Scientist: The target is the type I-E CRISPR-associated protein Cse2/CasB from Atopobiaceae: MSIREVSRAVSRCVDSKVGTLQSGYLAGRASSRASLARLRRLDTAGEASWMSVGEELFADLPDFELGEETEHKELESVRATLQLYAILQQSRKNPVAMFPTSSGNTGSFGNACRLYVAASNGEGAPGVKRRLSSIEAATDFTGAMVGVRSLVRLIRTAKVKTPIQLDFGQFASDLFEIQFEDTRGDVFMRWARDYYKANPNQDGQDAKAERS

The starting design is a 67-residue minibinder: DKFERGRRKYIAKAYRFFRYLFDKATAGLSEEERARRLEDFNRFFAEFDAEIAAKFEEARREEERRQ

In silico complex, binder last:
Amino acid sequence: MSIREVSRAVSRCVDSKVGTLQSGYLAGRASSRASLARLRRLDTAGEASWMSVGEELFADLPDFELGEETEHKELESVRATLQLYAILQQSRKNPVAMFPTSSGNTGSFGNACRLYVAASNGEGAPGVKRRLSSIEAATDFTGAMVGVRSLVRLIRTAKVKTPIQLDFGQFASDLFEIQFEDTRGDVFMRWARDYYKANPNQDGQDAKAERS
Amino acid sequence: DKFERGRRKYIAKAYRFFRYLFDKATAGLSEEERARRLEDFNRFFAEFDAEIAAKFEEARREEERRQ
Repeated sequence: MSIREVSRAVSRCVDSKVGTLQSGYLAGRASSRASLARLRRLDTAGEASWMSVGEELFADLPDFELGEETEHKELESVRATLQLYAILQQSRKNPVAMFPTSSGNTGSFGNACRLYVAASNGEGAPGVKRRLSSIEAATDFTGAMVGVRSLVRLIRTAKVKTPIQLDFGQFASDLFEIQFEDTRGDVFMRWARDYYKANPNQDGQDAKAERS
Repeated sequence: DKFERGRRKYIAKAYRFFRYLFDKATAGLSEEERARRLEDFNRFFAEFDAEIAAKFEEARREEERRQ
């Protein structure tokens, strides 16, 4: 199995799990609220808390013969992404997850960062840039996730009527791929491209800078 | 027996997964606290193993009925 094949399977797995969690949460189910609370604190909670969530995390994981190291990367991308979903959904009554649909819509992490900065009238840009740089500079996944979680918490604070949404399946595949030297650069490029994409005045500014 | 081999492979992966999560969740705890929680983990995993065994046995019976 190639990294890309595993990454697509991780994306589908996370889409399914987030769909179930969001549906139950928005329907007001107490069990879904409890699951999200445990997911937010998974790496700091006692083992009793993770045991009930762990069964849900393990169910329907992609069944590949990957070797233990790649298997851990797969598990970390699923676990980390469900935690990020739980963080973003906290105390919100509207959906925060996007799912694959017809083309033309993107819920990428880079796009979410762009929308946050737009909602802040540009004042959030230094904080976003600092965190994206920190994520890229991290030497391991645990260090990268410090920045990723911090940035998701920032996005959550956007002053908007409708919450900024993320495609968590894509996010999970991104987080799987940053754990490999061969694919991590492409992920950061996609995030940066989406972050800078929607400003026609920026294109004019770049052209002006080049004409000297 | 394909069901028994499948069950063993599945439960081995589950053990690696849950043990990995356990290790992360208990990082920073004293060895005494971790030992107590390991007892809880072992009880949890034994129950999980039994549930999986039941599901594989049901899958085996279902295939036998179709044949």

Where do they meet?

Colleague: The structures and binding effects here are all computed inferences, not observations. The site includes the target's helical W50, M51, L57, F58 and L75, a loop around P62, and acidic residues such as E47, E71 and E76. The binder's first helix supplies most contacts, helped by its second.

Scientist: The first candidate is F17Y. The binder's F17 lies against the target's L57, F58, L61 and L75. Does this strengthen or weaken the complex?

Colleague: It is predicted to weaken it, and no reliable binding pose emerges. The added hydroxyl may lack a partner among those nonpolar neighbors, though that is speculative. The starting design remains the working design.

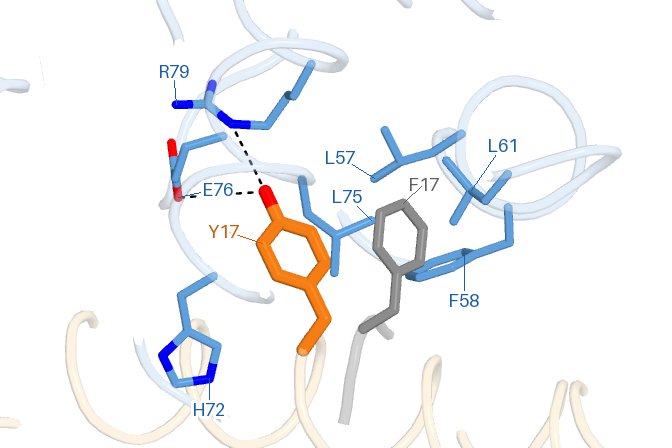
F17Y, with the old side chain gray, the new one orange and target residues blue, including L57, F58, L61 and L75. The close-ups each come from a single predicted structure, whose polar contacts are dashed; a bond that most other predictions lack is treated as absent in the text.

Scientist: The binder's A25 touches the target's W50. Should I prioritize A25F when choosing which binders to make?

Colleague: There's no particular reason to, as predicted binding is about the same. The ring reaches the target's L42 as well as W50, but the extra contact brings no evident benefit. A25 stays.

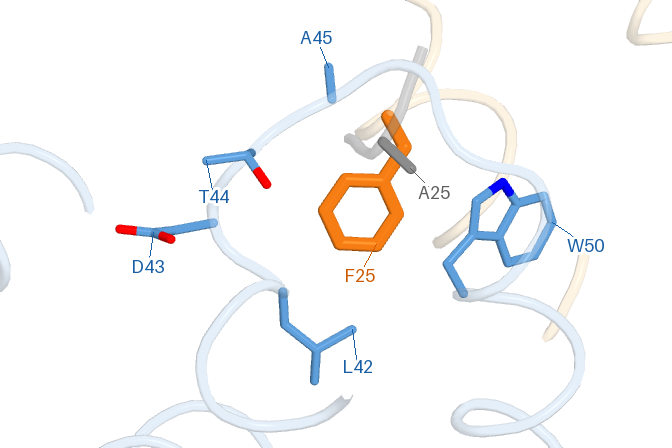
A25F near the target's L42 and W50.

Scientist: The binder's K9 forms a salt bridge with the target's E65. Will K9S let it engage more strongly?

Colleague: No, about as strongly in the model. Serine makes no lasting target contact, so the bridge seems dispensable, perhaps because water competes for exposed charges. K9 stays.

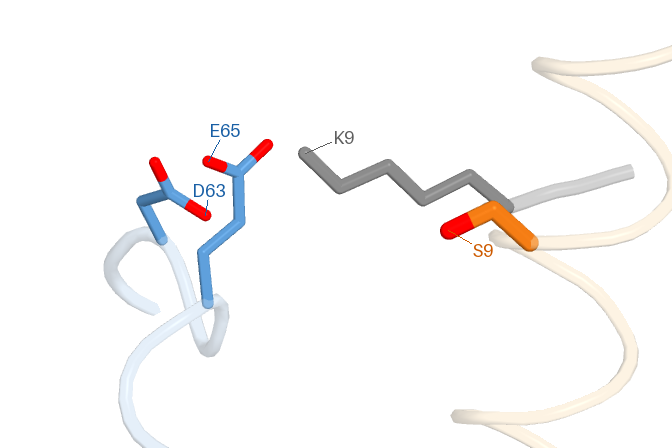
K9S beside the target's D63 and E65.

Scientist: L38, in the binder's second helix, has no stable target contact. Does L38Q strengthen or weaken the complex?

Colleague: Neither, by prediction. Glutamine also stays off the target. A salt bridge appears between the binder's R19 and the target's E68, to no apparent advantage, and the substitution is left out.

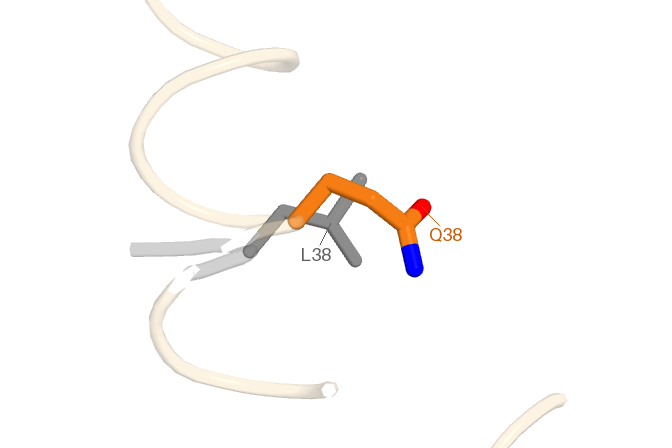
L38Q, with no target residue close enough to draw.

Scientist: Consider F17W/Y20F/F44M. F17 sits in that nonpolar patch, Y20 touches the target's H72 and hydrogen-bonds to E76, and F44 meets its W50, M51 and E55. Is this a priority?

Colleague: Not particularly, since computed binding barely moves. The pose shifts: W17 meets the target's L57, F58, L75 and R79, F20 retains only H72, and M44 meets E47, A48 and M51. Gains and losses may cancel, and none of the three is kept.

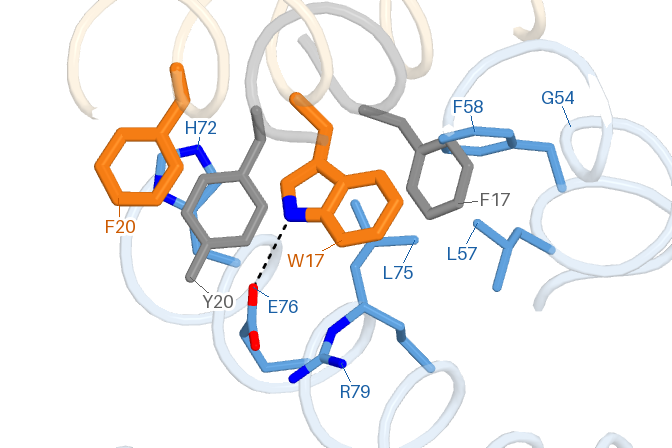
F17W and Y20F among the target's L57, F58, H72, L75, E76 and R79.

Scientist: The binder's R37 pairs with the target's E47. Will R37T give stronger engagement?

Colleague: No, the expected strength is similar. Threonine gives up the salt bridge and only grazes the target's W50, suggesting that this charge pair also contributes little. R37 stays.

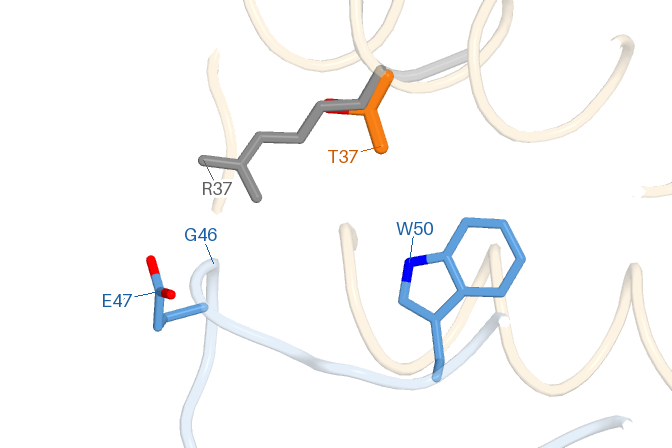
R37T near the target's G46, E47 and W50.

Scientist: What about K13R/F22N/N42Y? K13 touches the target's F58 and E71, hydrogen-bonds to the P62 backbone and pairs with E74. F22 lies on the target's W50, and N42 has no regular contact. Stronger or weaker?

Colleague: Stronger, by prediction, so this becomes the working design. R13 keeps the backbone bond, touches the target's L61 and pairs with both E71 and E74. N22 meets its E47 and W50, while Y42 stays clear. The binder's F17 also trades the target's L61 for H72, E76 and R79. Arginine's broad charged group plausibly suits this acidic area, but no single substitution can take the credit.

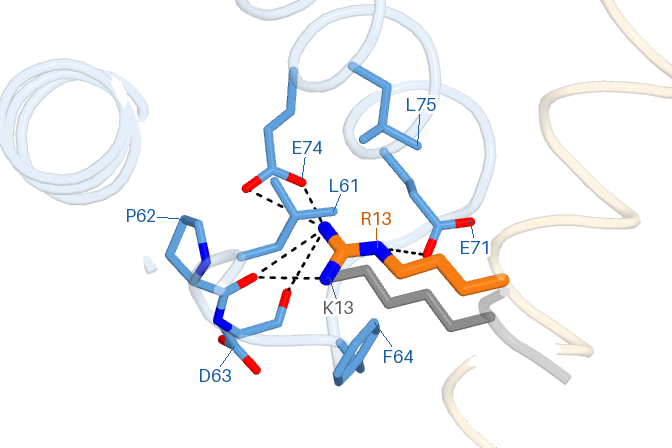
K13R among the target's L61, P62, D63, E71 and E74.

Scientist: The binder's F44 now rests against the target's A48 and M51. Should I prioritize F44H?

Colleague: Yes, predicted binding rises, and H44 joins the working design. It touches the same residues, while the binder's D40 comes unfavorably near the target's E47. A smaller, more polar ring may suit this acidic edge, but the contacts don't explain the gain.

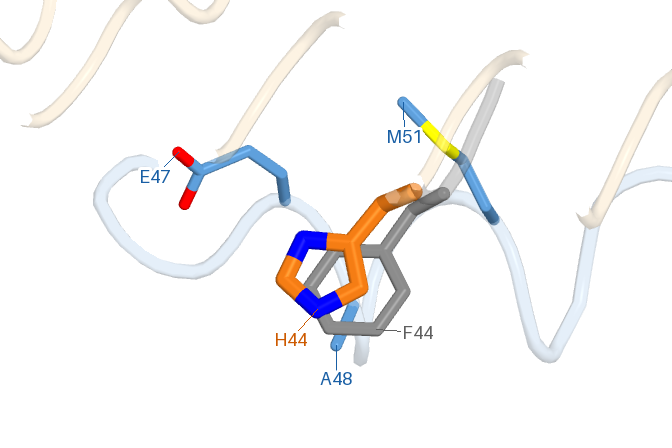
F44H beside the target's E47, A48 and M51.

Scientist: Take K9Y/F17L/R37K. K9 now pairs with the target's D63, F17 spans its L57, F58, H72, L75, E76 and R79, and R37 bonds to its E47 and A45 backbone. Will the binder engage more strongly?

Colleague: No, less strongly in the model, so the working design stands. Y9 hydrogen-bonds to the target's D63, K37 just touches G46, and L17 reaches only F58, E71 and L75. Since the binder could spare K9 and R37 earlier, I suspect the lost ring at 17, though it isn't tested alone.

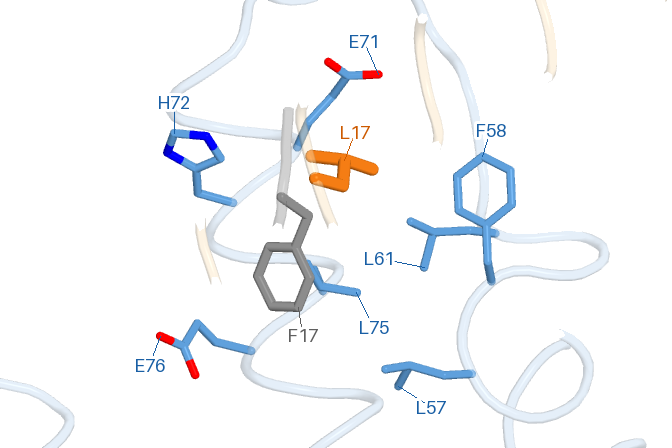
F17L among the target's L57, F58, E71 and L75.

Scientist: The binder's F45 touches the target's M51. Does F45W strengthen or weaken the complex?

Colleague: It is predicted to do neither. Tryptophan also touches M51, and its extra bulk finds no new partner. The binder's D40 no longer sits close to the target's E47, without clear benefit. F45 stays.

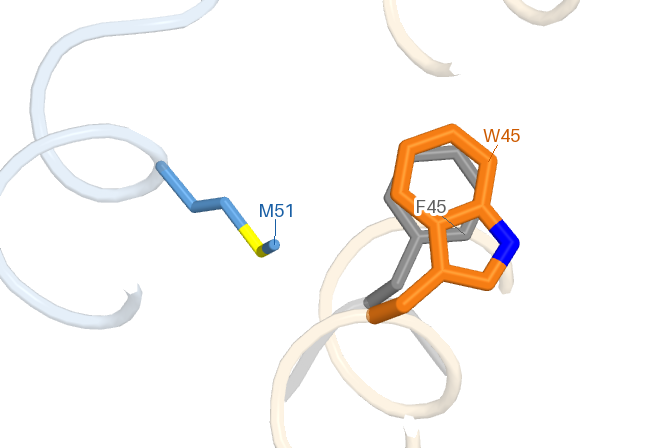
F45W beside the target's M51.

Scientist: The binder's Y10 lies against the target's F58 and hydrogen-bonds to the G54 backbone. Is Y10F worth prioritizing?

Colleague: Yes, computed binding improves, and F10 is carried forward. The ring still meets F58, but the hydrogen bond is gone. Perhaps that bond didn't repay the cost of stripping water from the hydroxyl.

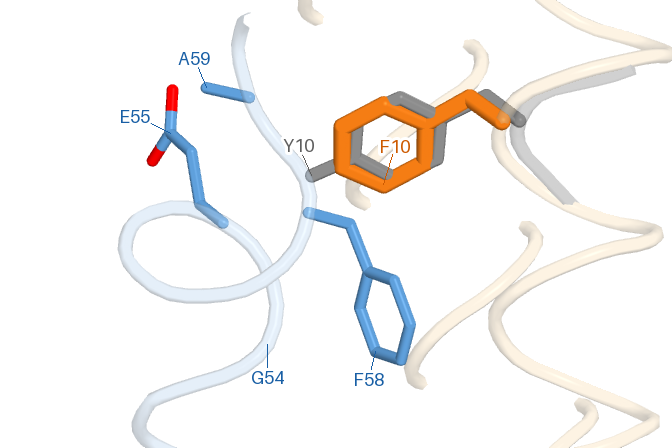
Y10F near the target's G54 and F58.

Scientist: F17Y comes up again, now with F17 touching the target's H72, E76 and R79 alongside L57, F58 and L75. Will it give stronger engagement?

Colleague: No, about the same by prediction, and F17 stays. Y17 hydrogen-bonds to the target's E76 and R79, while the binder's Y20 loses its own bond to E76. Having polar partners may be why the hydroxyl is tolerated here, unlike in the starting design.

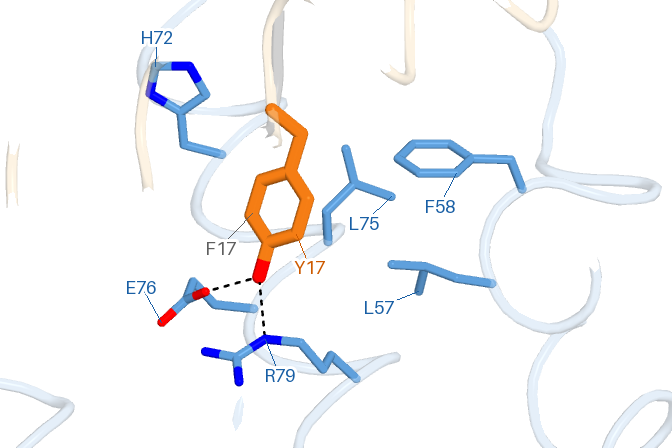
F17Y among the target's L57, F58, L75, E76 and R79.

Scientist: In A14V/F17L/I52N, A14 touches the target's F58, F17 has that same broad footprint, and I52 has no persistent contact. Does the complex strengthen or weaken?

Colleague: The model has it weakening greatly, so none is adopted. V14 still touches the target's F58, L17 again reaches just F58, E71 and L75, and N52 stays off the target. Beyond the lost ring, valine might crowd F58, and both valine and asparagine are poorer helix formers than the residues they replace. These effects can't be separated.

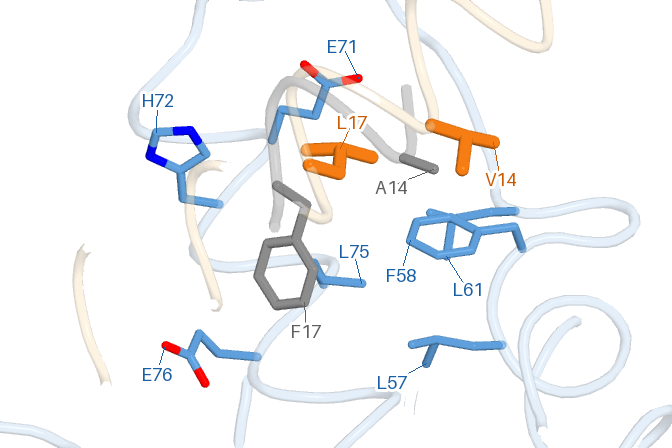
F17L and A14V with the target's L57, F58, E71 and L75.

Scientist: The binder's F18 contacts the target's W50, M51 and F58. Should I prioritize F18M?

Colleague: No, predicted binding falls sharply, and F18 stays. Methionine touches the same residues, but the binder's N22 and A25 lose the target's W50, and R13 loses F58. A flat, rigid ring probably fills this space and steadies the neighboring contacts better than a flexible chain.

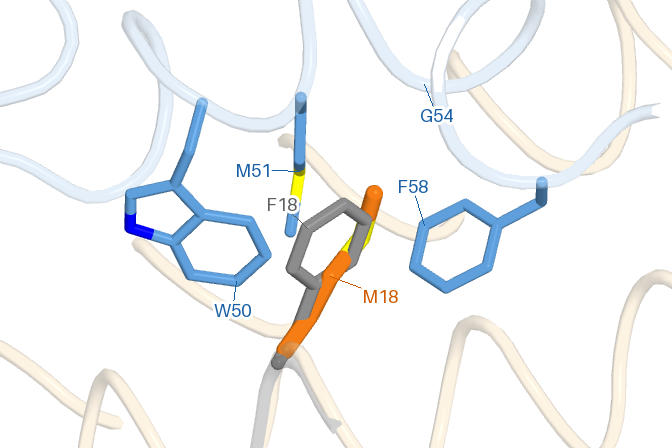
F18M among the target's W50, M51, G54 and F58.

Scientist: How about F17E/D40K/F48W? F17 covers the area around the target's L75, D40 only brushes its E47, and F48 meets its M51 and G54. Will the binder engage more strongly?

Colleague: No, less strongly by prediction, and the set is dropped. K40 touches the target's E47, and W48 keeps the old contacts while bonding to the M51 backbone. E17 hydrogen-bonds to the target's H72, but puts a negative charge against F58 and L75 and close to E76. That seems the likeliest cause, though it isn't isolated.

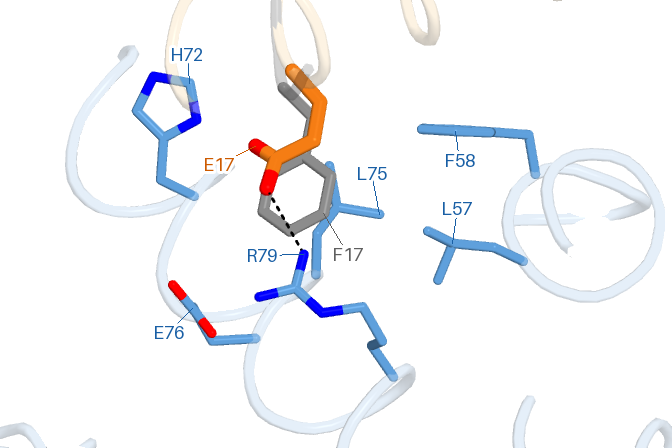
F17E near the target's F58, H72, L75 and E76.

Scientist: For F10M/L21G/K24V, F10 touches the target's F58, L21 lies against its W50 and R79, and K24 pairs with its E76. Stronger or weaker?

Colleague: Much weaker in the model, so the working design is unchanged. M10 retains the target's F58, but G21 merely grazes E47 and V24 loses contact. The binder's Y20 also lets go of E76. Glycine removes a hydrophobic side chain and tends to loosen a helix, although any of the three could contribute.

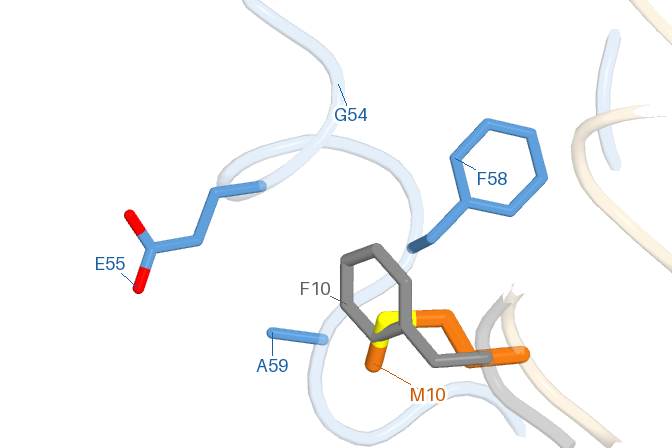
F10M beside the target's G54, E55, F58 and A59.

Scientist: The binder's R13 now touches the target's F58 and L61, bonds to the P62 backbone and pairs with D63. Should I prioritize R13L?

Colleague: No, expected binding drops steeply, and R13 stays. Leucine touches the target's F58, E71 and L75 but can make neither the hydrogen bond nor the salt bridge. Lysine and arginine both offer these, suggesting that a long, basic side chain anchors the target's loop.

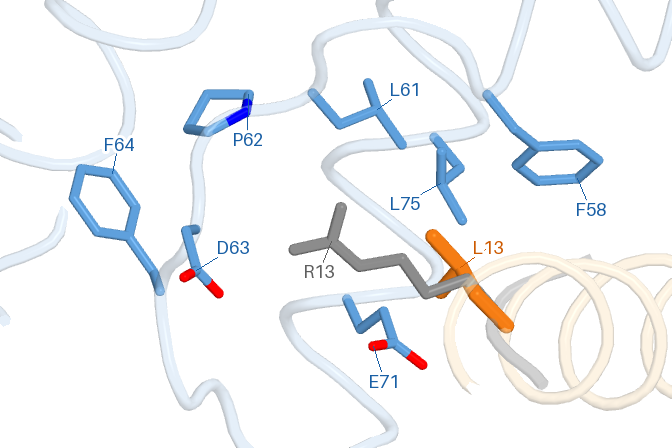
R13L among the target's F58, L61, P62, D63, E71 and L75.

Scientist: The binder's Y20 rests on the target's H72 and E76 and hydrogen-bonds to E76. Will Y20K give stronger engagement?

Colleague: No, weaker by prediction, so Y20 stays. Lysine keeps the target's H72 and pairs with E69, but leaves E76, as does the binder's K24. The binder's L21 also loses the target's R79. Since phenylalanine was tolerated in an earlier combination, the ring may matter more than its hydroxyl.

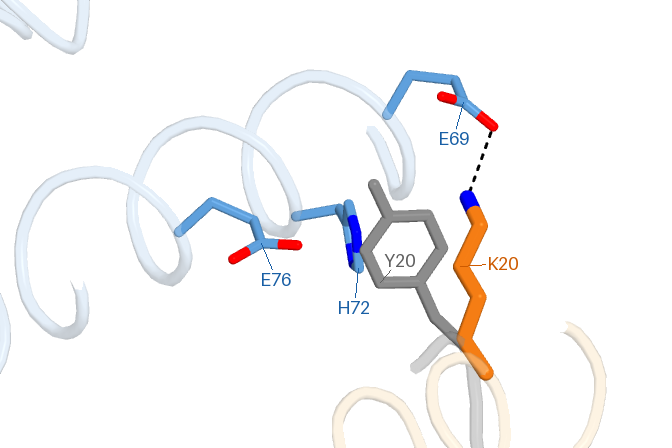
Y20K near the target's E69, H72 and E76.

Scientist: Which design comes out best overall?

Colleague: The one carrying Y10F/K13R/F22N/N42Y/F44H, which has a confidently modelled interface and is predicted to bind far better than the start: DKFERGRRKFIARAYRFFRYLNDKATAGLSEEERARRLEDFYRHFAEFDAEIAAKFEEARREEERRQ

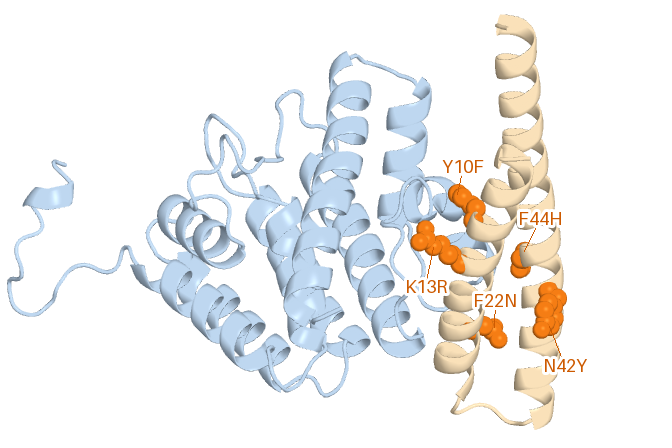
The final complex, with the target pale blue, the binder pale orange and side chains that differ from the start as orange spheres.

Scientist: So what does this target want from a binder?

Colleague: The predictions favor a first helix with F18 against the target's W50, M51 and F58, a long basic residue at 13 for its P62 and D63 loop, and phenylalanine at 10 beside its F58. They favor Y20 by the target's H72 and E76, and histidine at 44 in the second helix, by its E47, A48 and M51. An aromatic ring at 17, small A14 and hydrophobic L21 also look worth keeping, though that evidence comes largely from combined substitutions.

They argue against methionine at 18, leucine at 13, lysine at 20 and probably leucine or glutamate at 17. Extra bulk at 25 or 45 brings no predicted gain, and the salt bridges from 9 and 37 appear optional, so added contacts matter less than a good fit at the central positions.